Acyl carrier proteins are small and acidic, and the site on this bacterial one posed a mixed chemical problem. Greasy side chains lay among glutamates, so a binder had to cover the hydrophobic surface without stranding the neighboring charges away from water. The binder was a nanobody of 116 residues, numbered here sequentially along its chain. All structures and binding outcomes were computational estimates, and none was measured.

The target sequence: MSTTAVPATDIKASVKEYILTKFLPGEDPNMLEDTTPLITGGVLDSISTVELVSFLEEQYGVEFEAHEMSADYLDTLDQIAATVQSKSA

The starting nanobody: QVQLQESGGGLVQAGGSLRLSCVASGRISDDTPDVWFRQAPGKERKFVAAILGKTSLVAESVKGRFTISRDNAKNTVHLQMNSLKPEDTAVYYCHSKDIDSPNEYWGKGTQVTVSS

Predicted complex (target, then binder):
């Protein structure tokens, strides 16, 4: 096992790659910046949000509650990384 | 090929409950969500709920009233519908994808009618 904390930059890089590969194949990677609105910007819908959260739970060993599967927690790469870090032991 | 069969619809009074089931025959993907949609007469088919593994989400309009779950041993997805309202009246469809192809599968639908 590595250190007790996963850096935000590592989380953002992994999540960005997942989103580009799974939901935005062939799109310009520069459209997806750390502050790009994902849910409110229409990149993620309800189904892709479920897919993203399942990936995060599996990749980082965290669990999400229903209210956390929303734009308040998951609307940007910055928010996603912060949310994952807050839930990691 | 995958075949999906919905059941559990019917007529119910407002405030009542129904439990829908969708049984899949054949191999379905375990890395894409199982989804419930509904379609009211003359309306577009709308998202109701999705589940992938332990992760689930419901549409805002049914939050707190509907729960989606999956029984992997029976290859079945359930939609528990509580506190039903007349606006929940629709044909309910389950939807899934094949693990190895772009094929999508829809059930034939089950009618839910909620009387006031």

In the starting model, nanobody P33 and V35 of CDR1 rested on target I47, and framework residue F47 met target S46 and I47. CDR2 added L52, T55 and L57, which covered the helical stretch from target S46 to E57 and reached M69 in a loop. Every substitution below was in the nanobody, and each mutant was compared with the parent sequence, meaning the best design up to that point.

The first mutant was I28L+P33L+N103D. P33 had rested against target I47 and E51, while I28 in CDR1 and N103 in CDR3 had no stable contacts. Predicted affinity was lower, and the complex could not be modelled reliably. Position 33 was the natural suspect, as the only one at the interface, but the substitutions were not separated.

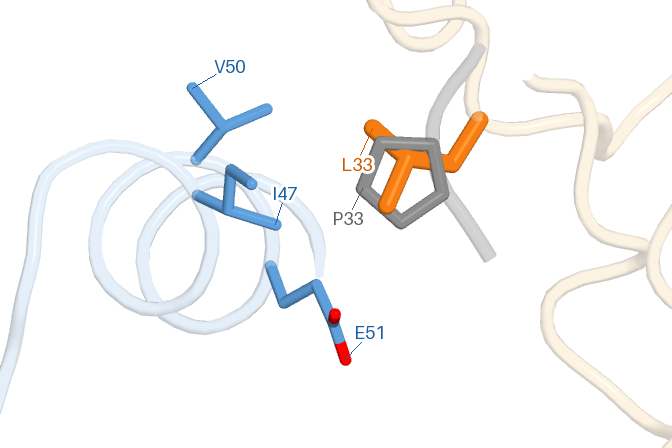
P33L is shown near target I47, V50 and E51, with the old side chain in gray, the new one in orange and target residues in blue. Here and below, any dashes link polar atoms that lie close in one sampled model; a bond that most other predictions lack is treated as absent in the text.

K54R altered a CDR2 lysine that had no lasting hold on the target. It was predicted to be tolerated, with binding about unchanged. The arginine formed a salt bridge with target E63, nanobody D31 gained a backbone hydrogen bond to target K22, and P33 reached target V50. These added contacts brought no clear benefit, and the lysine stayed.

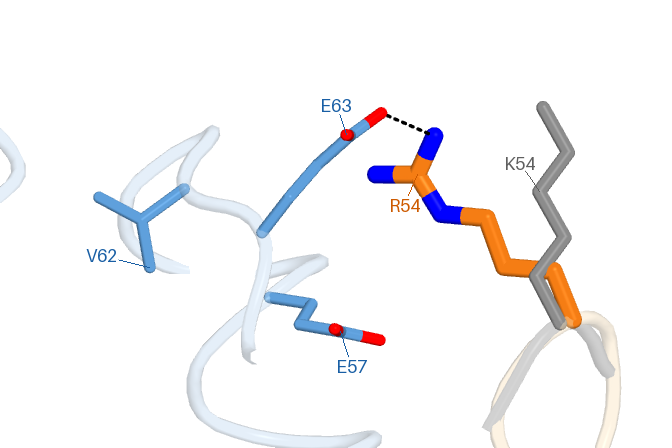
K54R is shown with target E57, V62 and E63.

S56T added a methyl group to a CDR2 serine that only grazed target V50 and M69. This was predicted to diminish binding. The threonine still brushed M69 but no longer V50, a difference too small to explain the result.

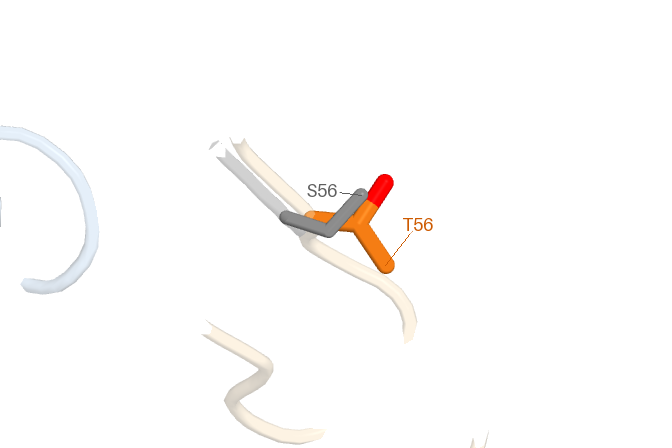
S56T is shown with no target residue close enough to draw.

V35I+L52N+L57M changed several hydrophobic contacts together. V35 had touched target I47, L52 had lain against E51 and S54, and L57 had covered S46, V50 and M69. The predicted loss was large, and no dependable binding geometry emerged. Trading leucine for polar asparagine may have weakened the packing, though either of the other substitutions could have contributed.

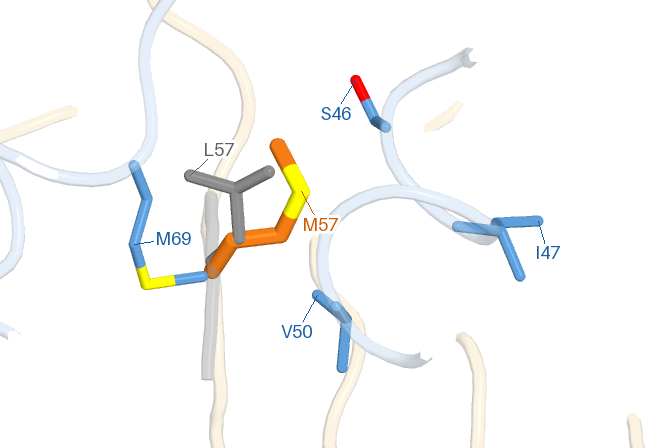
L57M is overlaid on the parent's pose beside target S46, I47, V50 and M69.

P33Y+L57M again replaced the proline beside target I47 and E51 and the leucine over S46, V50 and M69. The pair was predicted to be very damaging, and the nanobody's placement was uncertain. A bulky ring at 33 or a more flexible chain at 57 might each have spoiled a close fit.

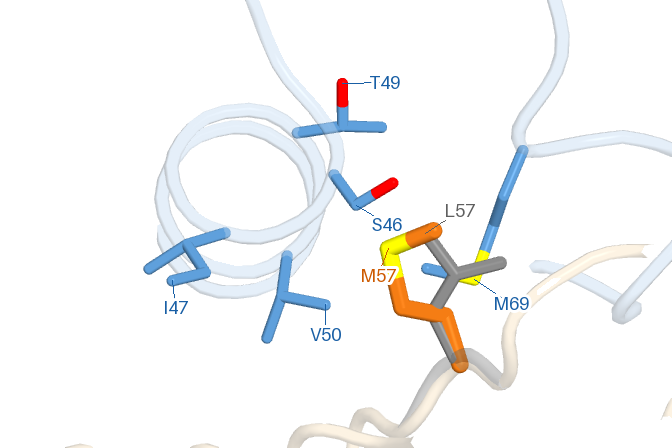
L57M is placed on the parent's pose with target S46, I47, T49, V50 and M69.

G53R+E104Q changed a CDR2 glycine and a CDR3 glutamate, neither of which had steadily touched the target. It was predicted to boost binding greatly and became the parent sequence. R53 hydrogen-bonded to target S54 and lay against E58, while Q104 remained out of contact. The arginine's new reach was the likelier cause, but both substitutions made the nanobody more positive, which could also have suited an acidic target.

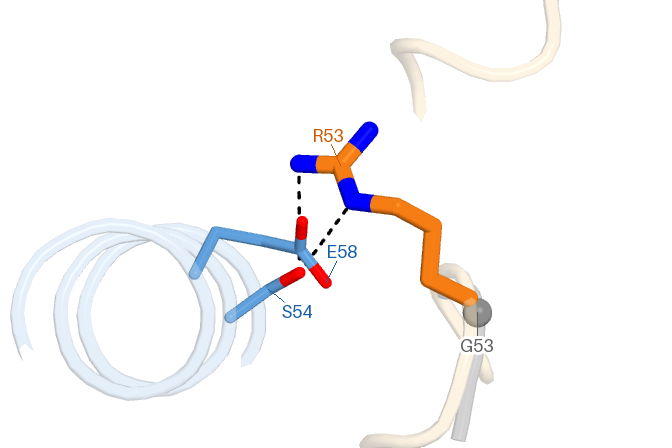
G53R is shown with target S54 and E58.

P33N changed only the proline that sat against target I47 and E51. Predicted affinity was far lower, with no trustworthy model of the complex. Because this substitution stood alone, it showed that the position mattered. A polar amide was probably a poor cover for the hydrocarbon of I47.

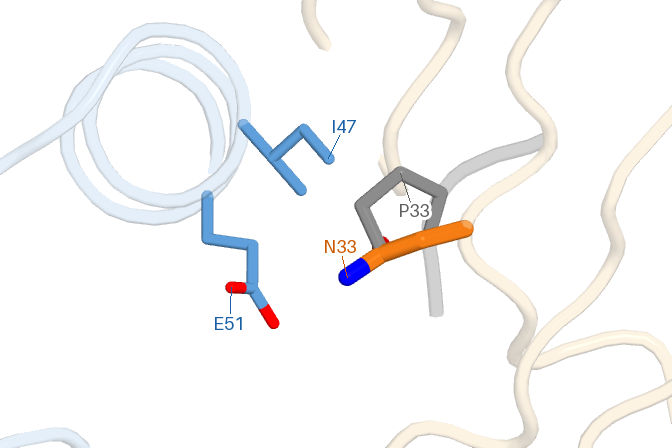
P33N is overlaid on the parent's pose next to target I47 and E51.

T55Q lengthened a CDR2 residue that had nestled among target V50, V53, S54 and M69 and hydrogen-bonded to E57. A large loss was predicted, and the contacts could not be assigned with confidence. Glutamine could still donate hydrogen bonds, but it was probably too long and polar for this largely hydrophobic hollow.

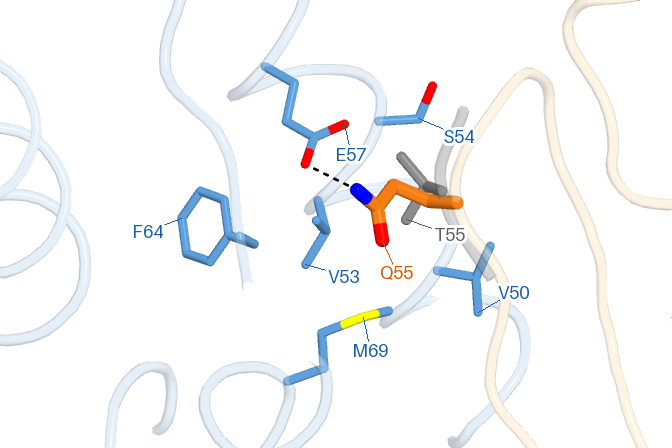
T55Q is shown among target V50, V53, S54, E57, F64 and M69.

In I51Q+L52E, the CDR2 isoleucine had made only glancing contact with target V50, and the leucine had leaned on E51 and S54. The mutant was predicted to diminish binding sharply and found no well-defined position. A glutamate at 52 would have faced target E51, inviting repulsion, while losing I51 might have unsettled the loop itself.

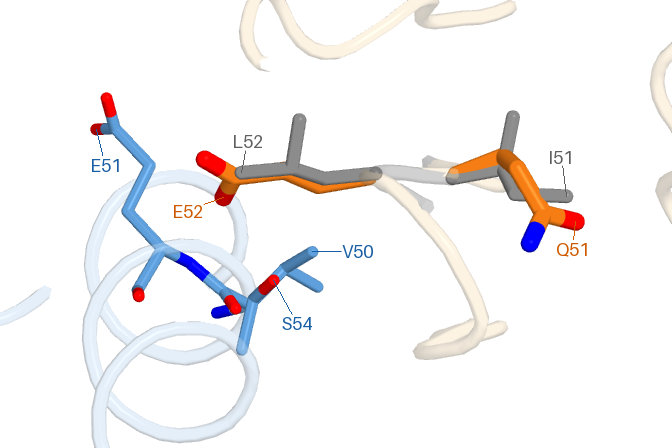
L52E and I51Q are laid onto the parent's pose near target V50, E51 and S54.

T55V swapped a hydroxyl for a methyl on the threonine that touched target V50, V53, S54 and M69 and hydrogen-bonded to E57. It was predicted to be advantageous and was carried forward. Valine gave up the hydrogen bond but contacted all the same residues, and nanobody R53 gained a salt bridge with target E58. Since valine and threonine have nearly the same shape, the hollow apparently valued a nonpolar surface above that bond.

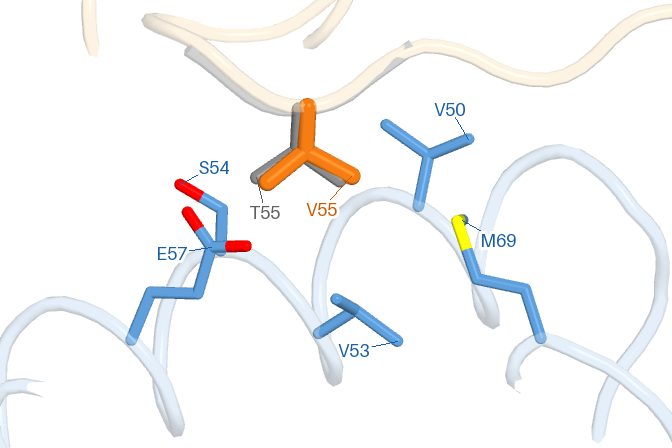
T55V is shown among target V50, V53, S54, E57 and M69.

D31R+L52Y+V55I enlarged the leucine against target E51 and S54 and the valine in the hollow, and reversed the charge of a CDR1 residue with no persistent contact. Predicted affinity fell steeply, and the model gave no reliable interface. Crowding in CDR2 was plausible, but no single substitution could be blamed.

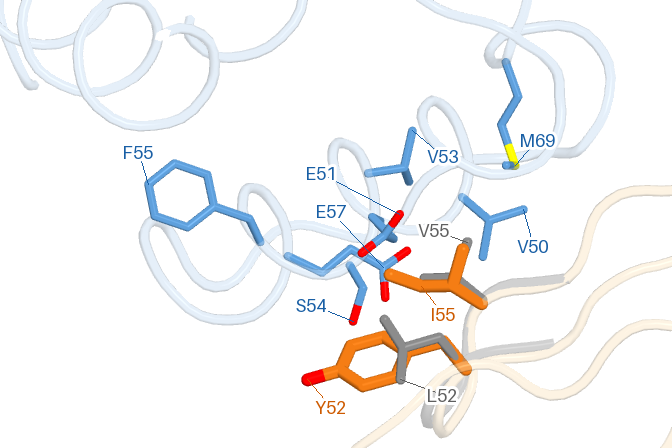
V55I and L52Y are overlaid on the parent's pose with target V50, E51, V53, S54, F55, E57 and M69.

Next came P33I+K54R+K97R. P33 still lay against target I47 and E51, K54 now skimmed E57, and K97 in CDR3 had no consistent partner. The result was a predicted gain, and this mutant became the parent sequence. I33 covered target V50 as well as I47 and E51. R54 lay along target E57 and E63, forming a salt bridge with E57, and R97 formed one with E51 despite approaching the like charge of K22. Nanobody I99 gained a backbone hydrogen bond to target K22, although R53 lost its salt bridge with E58.

Broader hydrophobic cover and new charge pairing probably outweighed those costs. K54R had been neutral alone in an earlier parent, which pointed toward the other substitutions or the combination without settling the credit.

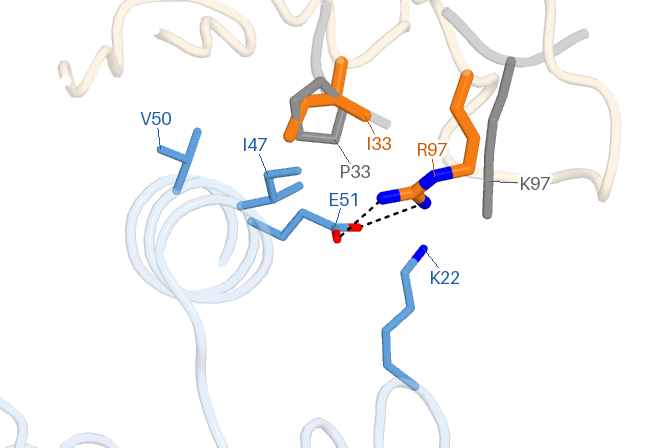
P33I and K97R are shown with target K22, I47, V50 and E51.

V55Q+S56M replaced the valine among target V50, V53, S54, E57 and M69, and the serine at the edge of V50 and M69. It was predicted to be strongly damaging. Q55 hydrogen-bonded to target E57 and the backbone of F64 but left V50 and S54, while M56 only brushed M69. Nanobody R53 also lost its hold on target S54 and E58. Consistent with T55Q, new polar bonds seemed a poor exchange for compact packing.

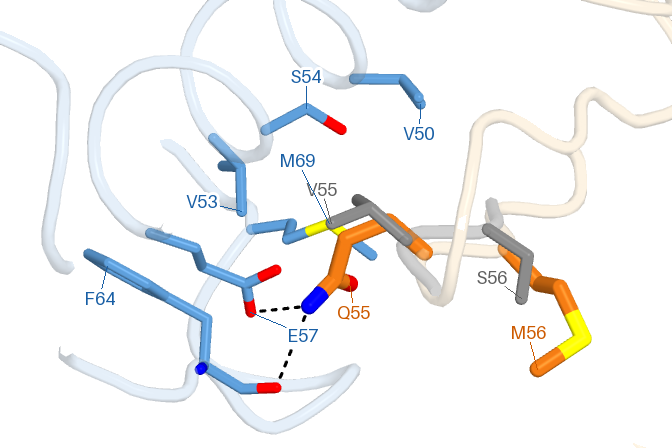
V55Q and S56M are shown with target V50, V53, S54, E57, F64 and M69.

I33Y+R53K altered the isoleucine over target I47, V50 and E51 and the arginine that engaged S54 and E58. Predicted affinity was much lower. Y33 hydrogen-bonded to target E51 and kept I47 but lost V50, and nanobody R97 lost its salt bridge with E51. K53 formed a salt bridge with target E58 but dropped the hydrogen bond to S54. Tyrosine may have displaced R97, and lysine may have been unable to match arginine's broad hydrogen-bonding head.

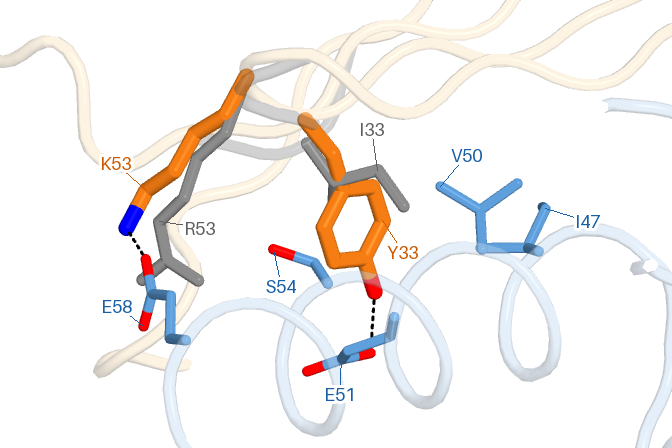
I33Y and R53K are shown with target I47, V50, E51, S54 and E58.

L52T+L57Q made both CDR2 leucines polar, one from beside target E51 and S54 and the other from over S46, V50 and M69. This gave a large predicted loss. T52 touched only V50, and Q57 kept only M69, hydrogen-bonding to its backbone. The surrendered packing was the probable cause.

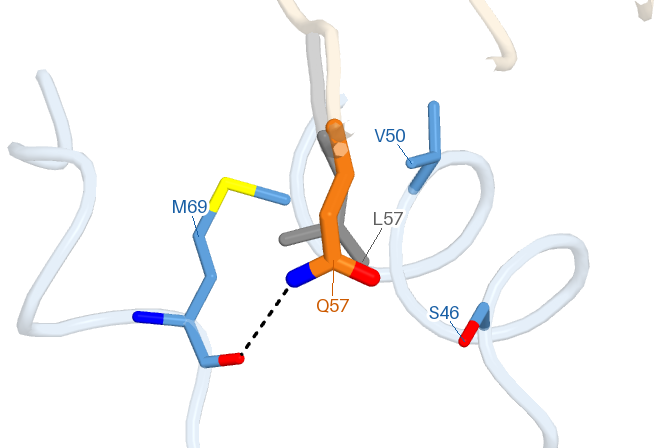
L57Q is shown with target S46, V50 and M69.

V55L added a carbon to the valine seated among target V50, V53, S54, E57 and M69. It was predicted to diminish binding. Leucine kept those contacts except V50, which nanobody L52 picked up. R53 regained its salt bridge with target E58 but lost its packing there, and I33 slipped off target E51. The longer side chain seemed to shift the interface, suggesting that size mattered as well as hydrophobicity.

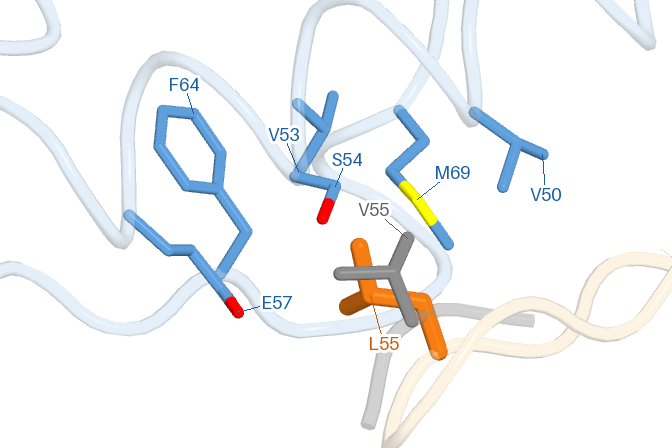
V55L is shown among target V50, V53, S54, E57, F64 and M69.

The best design overall carried P33I+G53R+K54R+T55V+K97R+E104Q. Its interface was modelled with confidence, and its predicted affinity was far higher than that of the starting nanobody.

The final sequence: QVQLQESGGGLVQAGGSLRLSCVASGRISDDTIDVWFRQAPGKERKFVAAILRRVSLVAESVKGRFTISRDNAKNTVHLQMNSLKPEDTAVYYCHSRDIDSPNQYWGKGTQVTVSS

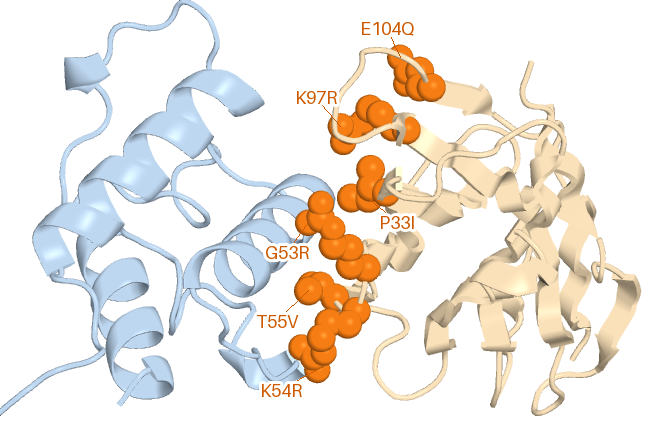
The final complex is shown with the target in pale blue, the nanobody in pale orange and the side chains that differ from the start as orange spheres.

For this target, the predictions favored a closely fitted hydrophobic center. Nanobody I33, V35, F37 and F47 gathered around target I47, while L52 and L57 covered the neighboring surface. Every mutant that replaced either leucine was predicted to bind much more weakly, though each carried other changes too. The clearest preference was at position 55, where small, nonpolar valine beat both threonine and leucine. Around this center, the predictions favored arginines at 53, 54 and 97, facing target E58, E57 and E51 respectively, although their benefit appeared only in combinations.

The predictions argued against asparagine at 33 and glutamine at 55 and, less directly, against tyrosine at 33 and polar or acidic replacements for the leucines. They favored keeping the close packing over trading it for extra hydrogen bonds.